Designing a minibinder for an Actinoplanes CBS domain protein

The starting design is a 93-residue minibinder, modelled against a sequence from a CBS domain containing membrane protein of Actinoplanes sp. All structures and outcomes here are computational predictions, judged at the interface, and none is measured.

Target: MHVEEIMTRPVRTVHPAATVERAAHTMATHDVTALPVVDATGTLVGMVSECDVLQHQLPATPTAPSRPATVAEIMSPFPITARPATDIAVVADTMLEGDVRSMPVVDRGTVVGIVSRRDVLRTLL

Starting binder: SKPKKLAEFIEKKAEQIIFLNVKDPNGSIDDAMEDILTLMKNIKKNSHISSKKFMKDVKEEVREGFKLFIKYLEENYGEDLEKFKDKFLELLN

Predicted starting complex, target first:
Amino acid sequence: MHVEEIMTRPVRTVHPAATVERAAHTMATHDVTALPVVDATGTLVGMVSECDVLQHQLPATPTAPSRPATVAEIMSPFPITARPATDIAVVADTMLEGDVRSMPVVDRGTVVGIVSRRDVLRTLL
Amino acid sequence: SKPKKLAEFIEKKAEQIIFLNVKDPNGSIDDAMEDILTLMKNIKKNSHISSKKFMKDVKEEVREGFKLFIKYLEENYGEDLEKFKDKFLELLN
Repeated sequence: MHVEEIMTRPVRTVHPAATVERAAHTMATHDVTALPVVDATGTLVGMVSECDVLQHQLPATPTAPSRPATVAEIMSPFPITARPATDIAVVADTMLEGDVRSMPVVDRGTVVGIVSRRDVLRTLL
Repeated sequence: SKPKKLAEFIEKKAEQIIFLNVKDPNGSIDDAMEDILTLMKNIKKNSHISSKKFMKDVKEEVREGFKLFIKYLEENYGEDLEKFKDKFLELLN
């Protein structure tokens, strides 16, 4: 079974200069826990997750920050990726061995999907 | 040092890429080398990005960090590297 058969489509992405708040809104609106971060040229530069947003939003000390933080500031940059034809068993092993929760799926340099632990888990039901 | 930290980041990603592509019956070590090249090209192109989860602005560290990583590849994957070596060395320019 190939990743493209189970991956989330259409893929939702976010620009690295977008605000953390916009990324959180996109995740909530589309019921996804992570977003590939893609620049204006279509280059994959990172991944941002619900955990990244929550860690940013939950500082213990109230402060008066002057500007909204960007996705680039909190994201995990330069993620590993899967191909559409990657075997899902290998993706599952990679997620467990490397502590990876989601992987962008890239076809010829273009982000075409995202595969999550939830997507893999659904194949077991 | 910053170049060594960059090289170690790339080494960790490279080993994950190799695992993914070699273990996949539809993949190969050659696919892994192409994906590592793409990763390094993306780091070089986006070396100005500062992230809490990576490093601040590594533009000055890219050349030396990449040299250290290429040496790692030569030592651990030398035969597999041979047909890609010129492409990797081109990233030092």

The binder's first helix lies across target I80 and the helical stretch from V90 to E97. Binder F9, L39, I43 and F54 gather around target F78, and a binder loop follows target E73 to P77. Salt bridges join binder K23, D35 and K53 to target D93, R83 and D52, respectively.

If we swap S to N at position 51, a loop serine that hydrogen-bonds to the backbone of target M75, should we expect the binder to improve? Yes, improvement is expected. The asparagine bonds to the backbone of target A72, E73 and M75 and rests against P77. Its longer, branched amide probably reaches backbone groups that a hydroxyl cannot. This variant becomes the running best.

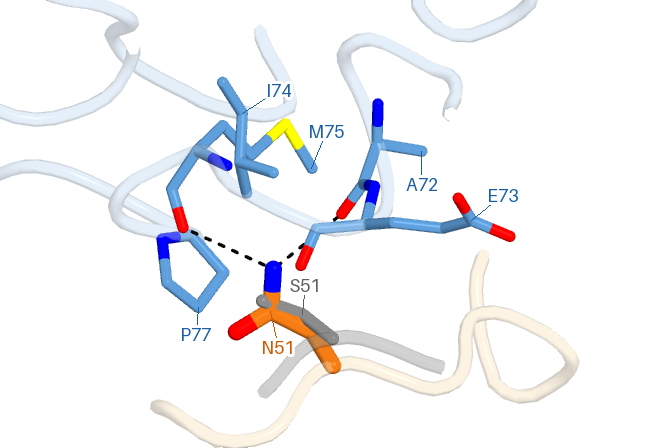
S to N at position 51 beside target A72, E73, M75 and P77, with the old side chain gray, the new one orange and target residues blue. Here and below, any dashes link polar atoms that lie close in one sampled model; the text follows the consensus of the predictions, so the two can differ.

Binder L20 touches target V90, D31 lies against R83, and S50 grazes A72 and E73. Would one anticipate a drop in predicted binding from L to S at position 20, D to Y at position 31 and S to M at position 50? Yes, far weaker binding is predicted. The variant finds no reliable placement, so its contacts cannot be read. Losing the hydrophobic leucine may matter, but no swap can be singled out.

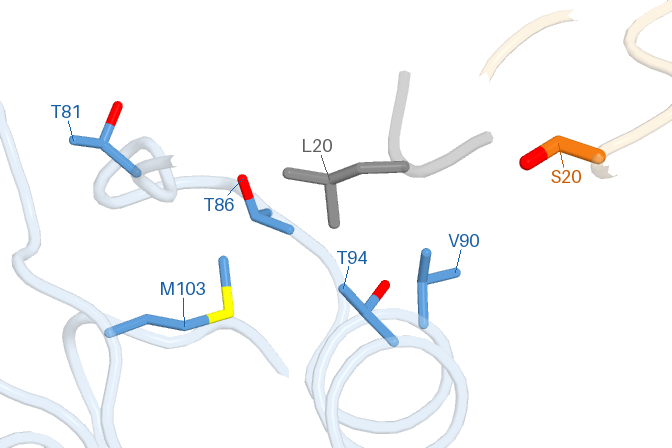
L to S at position 20, overlaid on the earlier design's pose, near target V90, T94 and M103.

Binder D24 touches target T86 and V90 and bonds to the backbone of D87, despite their like charges. Binder N42 meets target T43, F78 and the L44 backbone, while F54 covers P77 and F78. Would you expect D to N at position 24, N to H at position 42 and F to D at position 54 to destabilise the complex? Yes, it is likely much destabilised. Both backbone bonds go, and the new aspartate makes no lasting contact. Any relief of repulsion at position 24 seems outweighed by these losses.

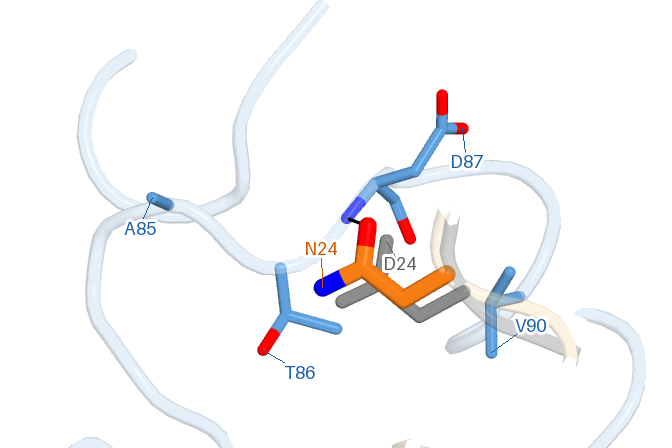
D to N at position 24, with target T86, D87 and V90.

In the binder's first helix, P3 is clear of the target and Q16 touches I80. Does P to A at position 3 with Q to L at position 16 enhance predicted affinity? Yes, it is enhanced. The alanine stays clear, while the leucine nestles among target I80, T94, E97 and G98. Better hydrophobic filling is the likely reason, though the swaps are not tested apart. Both are carried forward.

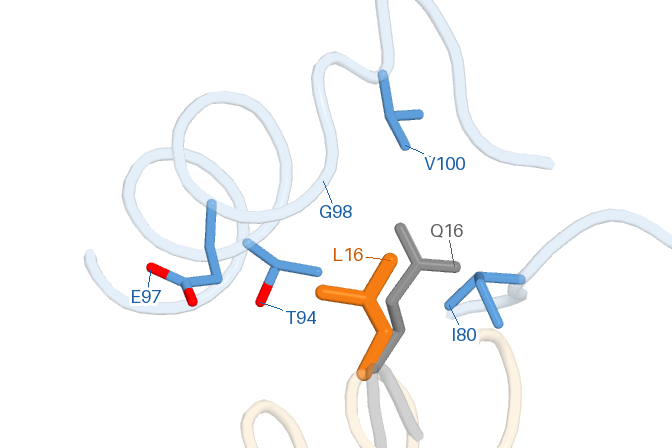
Q to L at position 16, among target I80, T94, E97 and G98.

Binder L16 now fills that site, and P25 brushes target D87 and V90. If we introduce L to F at position 16 and P to I at position 25, should we expect improvement? No, expect a steep decline, with no dependable bound arrangement. The ring may crowd the site, or the loop may miss proline's rigidity.

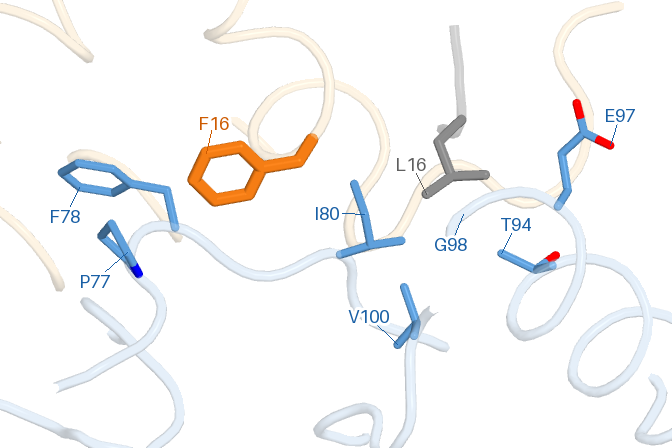
L to F at position 16, overlaid on the earlier design's pose, near target I80, T94, E97 and G98.

Binder N46, in the second helix, touches target V45 and F78. Would one anticipate a drop in predicted binding from N to Y at position 46? No, better binding is predicted. The tyrosine keeps those neighbours, reaches target P16 and T43, and hydrogen-bonds to D39, which also gains a salt bridge with binder K45. A broad ring with a polar tip appears to suit this mixed surface. The swap joins the running best.

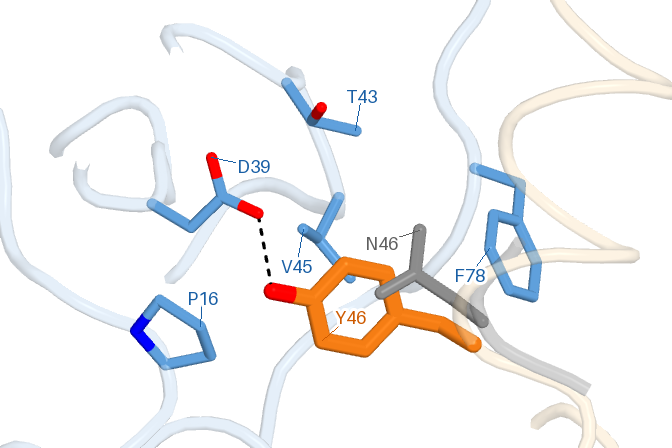
N to Y at position 46, with target P16, D39, T43, V45 and F78.

Would you expect E to D at position 61, a loop site away from the interface, to destabilise the complex? No, stability likely stays about the same. The shorter acid keeps the charge and likewise stays off the target. The running best retains E61.

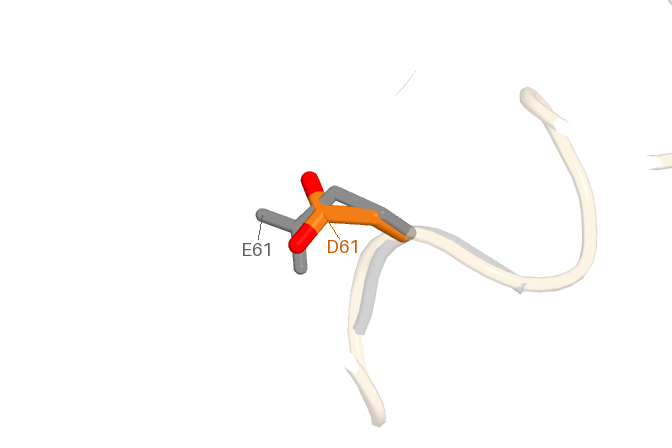
E to D at position 61, with no target residue close enough to draw.

Binder S50 only skims target E73, and M55 and R63 make no lasting contact. Do S to K at position 50, M to P at position 55 and R to K at position 63 enhance predicted affinity? Yes, it is enhanced, and all three are kept. The new residues hardly meet the target, so their contacts do not explain the gain. Elsewhere, binder K13 acquires a bond to the backbone of target P77. Proline might stiffen the loop, or K50 might favor the nearby acidic E73.

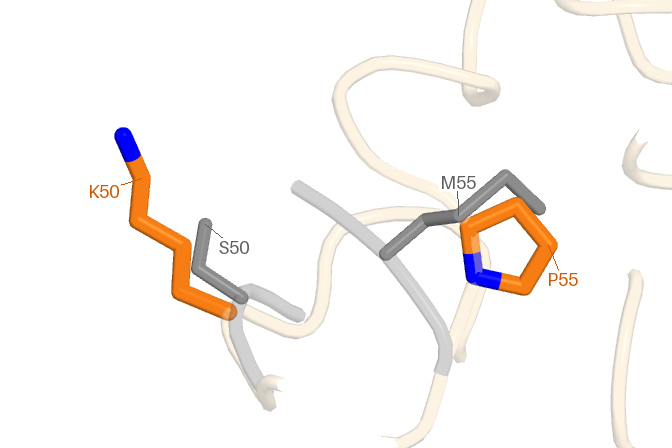
S to K at position 50 and M to P at position 55, with no target residue close enough to draw.

Binder F19 lies over target D93, T94 and E97, Y46 bonds to D39, and K53 pairs with D52 and bonds to S76. If we introduce F to L at position 19, Y to H at position 46 and K to Y at position 53, should we expect improvement? No, expect a large decline. The leucine reaches only target E97, the histidine misses P16 and D39, and the tyrosine gives up the salt bridge and hydrogen bond. The damage may well be shared.

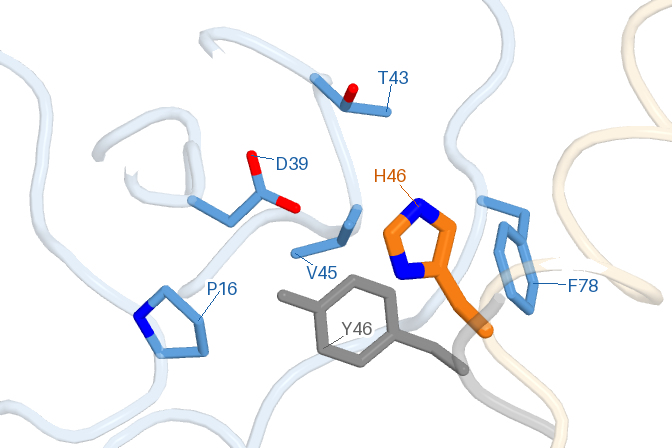
Y to H at position 46, with target P16, D39, V45 and F78.

Would one anticipate a drop in predicted binding from N to I at position 51, where asparagine bonds to the backbone of target A72, E73 and M75? Yes, much weaker binding is predicted. Isoleucine leans on target M75 and P77 but has no side-chain group for hydrogen bonding. With the serine comparison, this suggests that polar bonds count for more here than hydrophobic contact.

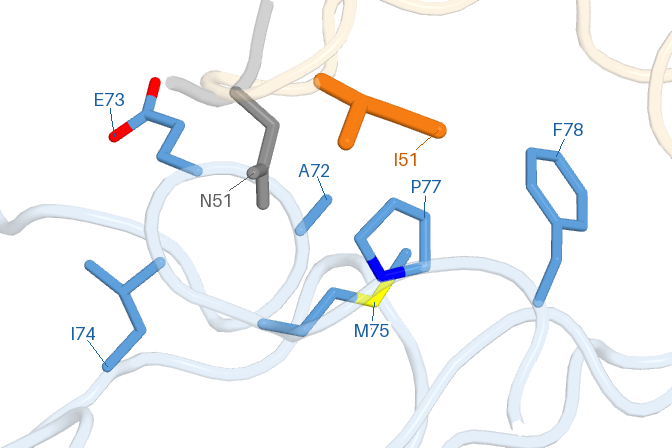
N to I at position 51, beside target A72, E73, M75 and P77.

Binder F9 touches target F78, K13 bonds to the P77 and F78 backbone, and K53 engages D52, S76 and P77. Would you expect F to N at position 9, with K to R at positions 13 and 53, to destabilise the complex? Yes, it is likely destabilised severely. The arginines preserve the lysines' bonds, and R53 adds bonds to the backbone of target I74 and M75. However, N9 loses target F78, making the missing ring a plausible but unproven cause.

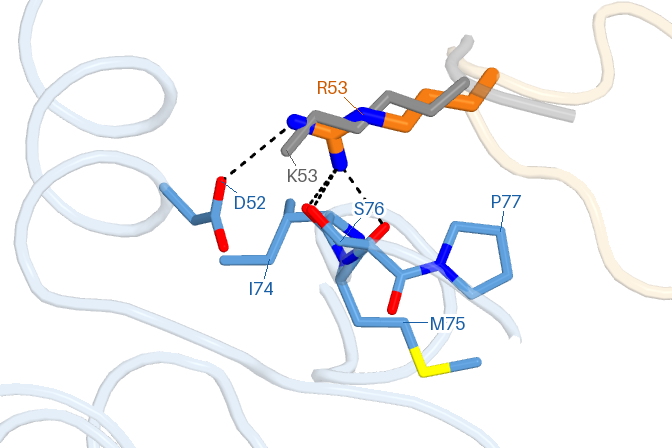
K to R at position 53, with target D52, I74, M75, S76 and P77.

Binder L16 meets target I80, E97 and G98, L20 meets V90 and T94, and D24 bonds to the D87 backbone. Do L to F at position 16, L to S at position 20 and D to Y at position 24 enhance predicted affinity? No, it is diminished. F16 keeps the leucine's neighbours, S20 bonds to target T94, and Y24 shifts to A89, V90 and D93, forfeiting the backbone bond. Since this variant still docks, neither F16 nor S20 necessarily prevents docking.

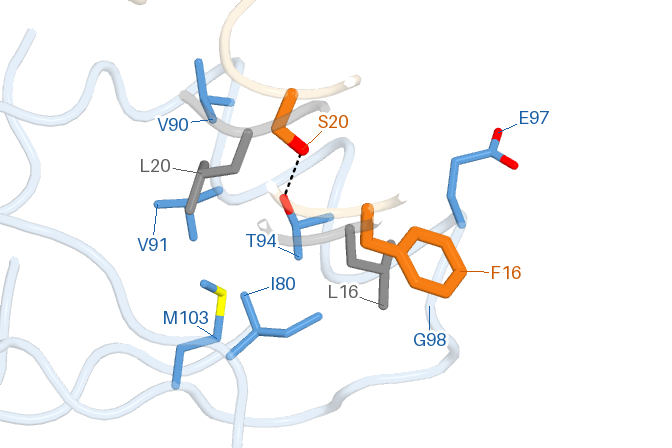
L to F at position 16 and L to S at position 20, near target I80, V90, T94 and E97.

Binder K45 forms a salt bridge with target D39 and hydrogen bonds with T41 and T43. If we swap K to E at position 45, should we expect improvement? No, expect a decline. The glutamate loses all these partners, probably because its negative charge is repelled by target D39.

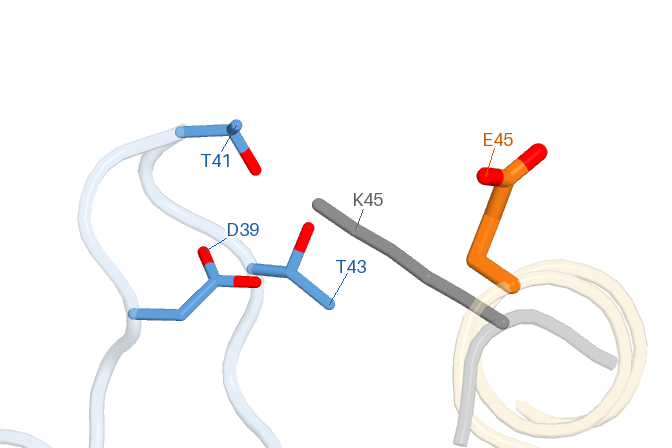
K to E at position 45, with target D39, T41 and T43.

Would one anticipate a drop in predicted binding from L to F at position 20, where leucine rests on target V90 and T94? Yes, weaker binding is predicted. The ring also reaches target A82, T86 and M103, but binder F19 loses touch with T94. The added bulk may disturb how the helix sits, so more contact need not mean a better fit.

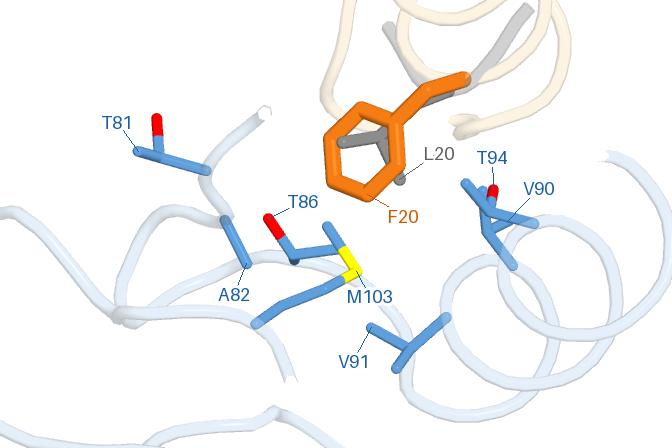
L to F at position 20, among target A82, T86, V90, T94 and M103.

Binder D24 touches target T86 and V90 and bonds to the D87 backbone. Would you expect D to V at position 24 to destabilise the complex? Yes, it is likely destabilised greatly. Valine keeps the surface contacts but not the bond, and binder F19, L20 and P25 each lose contact with part of the target. That bond may help seat the end of the first helix.

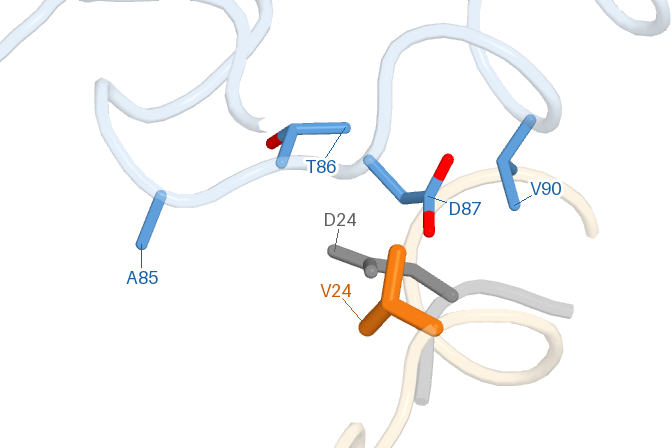
D to V at position 24, with target T86, D87 and V90.

Binder K23 pairs with target D93, Y46 bonds to D39, and K53 pairs with D52. Do K to Q at position 23, Y to F at position 46 and K to V at position 53 enhance predicted affinity? No, it is sharply diminished. Both salt bridges and the tyrosine's hydrogen bond vanish. Binder K52 takes up target D52, apparently too little to offset the combined loss.

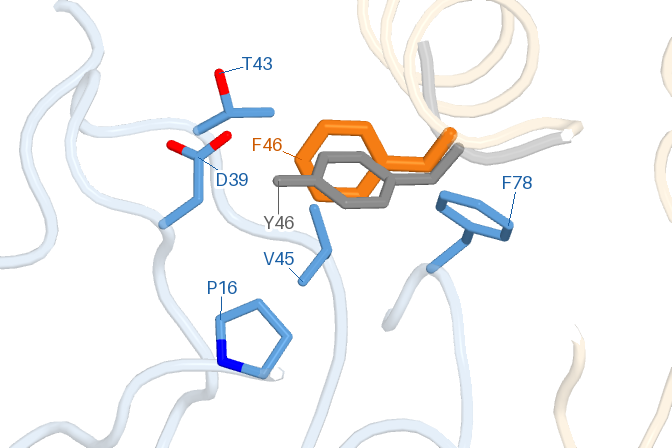
Y to F at position 46, with target P16, D39, T43, V45 and F78.

If we swap L to V at position 16, where leucine spans target I80, E97 and G98, should we expect improvement? No, expect a large decline. Valine retains only target I80. It is probably too short for the site, and its branching near the backbone suits a helix less well.

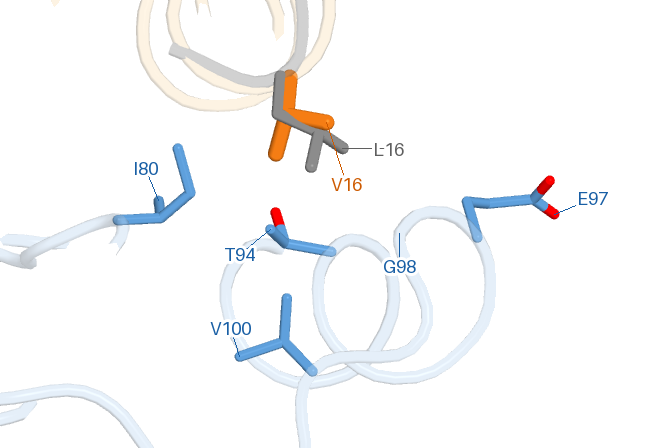
L to V at position 16, with target I80, E97 and G98.

Would one anticipate a drop in predicted binding from K to Y at position 50, a loop residue on the fringe of target A72 and E73? Yes, far weaker binding is predicted. The tyrosine bonds to the backbone of target V45 and presses against M75, P77 and F78. Meanwhile, binder K13 loses its bond to target P77, L20 leaves V90, and D24 lets go of D87. The ring may wedge the binder out of position.

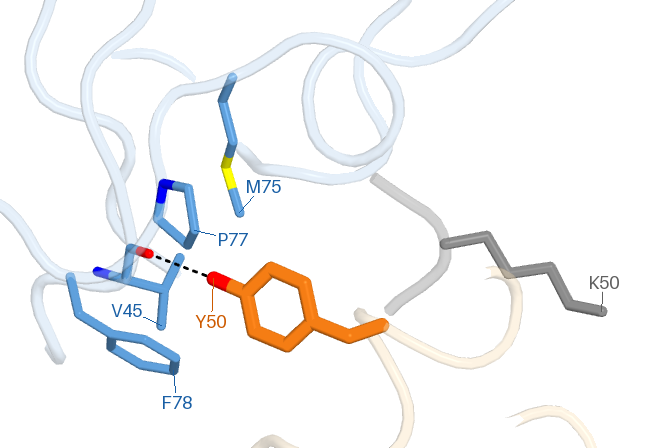
K to Y at position 50, with target V45, M75, P77 and F78.

Binder L20 touches target V90 and T94, P25 touches D87, and D35 pairs with R83. Would you expect L to F at position 20, P to N at position 25 and D to S at position 35 to destabilise the complex? Yes, it is likely destabilised. The ring again spreads to target A82, T86 and M103, while N25 and S35 disengage. Binder D24 trades its backbone bond for a salt bridge with target R83. F20 is unfavorable alone, so the other swaps' share is uncertain.

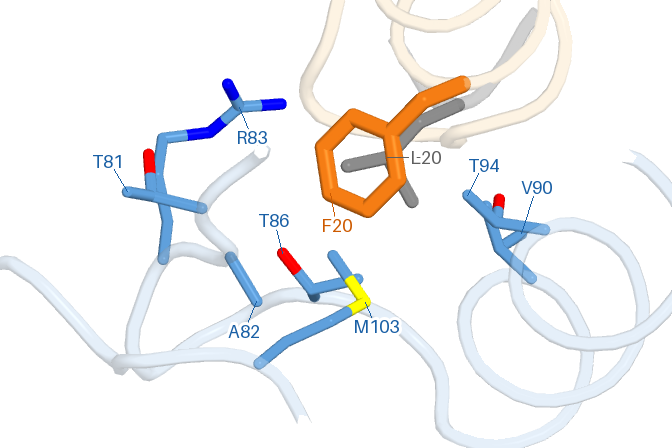
L to F at position 20, among target A82, R83, T86, V90 and M103.

The best design overall carries A3, L16, Y46, K50, N51, P55 and K63. It is predicted to bind far better than the start, with a confidently modelled interface.

Final binder: SKAKKLAEFIEKKAELIIFLNVKDPNGSIDDAMEDILTLMKNIKKYSHIKNKKFPKDVKEEVKEGFKLFIKYLEENYGEDLEKFKDKFLELLN

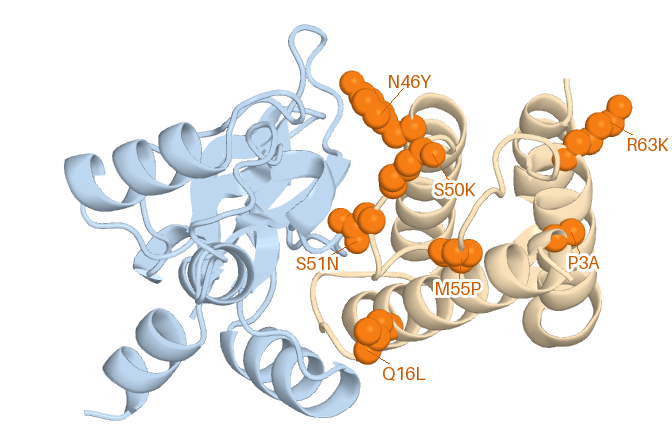
The whole final complex, with the target pale blue, the binder pale orange and side chains that differ from the start as orange spheres.

What does this target want from a binder? The predictions favor leucine at binder positions 16 and 20 for the surface around target I80, V90 and T94, and tyrosine at 46 to span F78 and D39. They favor asparagine at 51 and aspartate at 24 for bonding to exposed target backbone, and lysine at 45 beside target D39. With less certainty, since these change only in groups, they favor phenylalanines at 9, 19 and 54, and the salt bridges of binder K23, D35 and K53.

They disfavor shortening the side chain at 16, placing bulky rings at 20 or 50, reversing the charge at 45, and giving up hydrogen bonds at 24 or 51 for purely hydrophobic contact.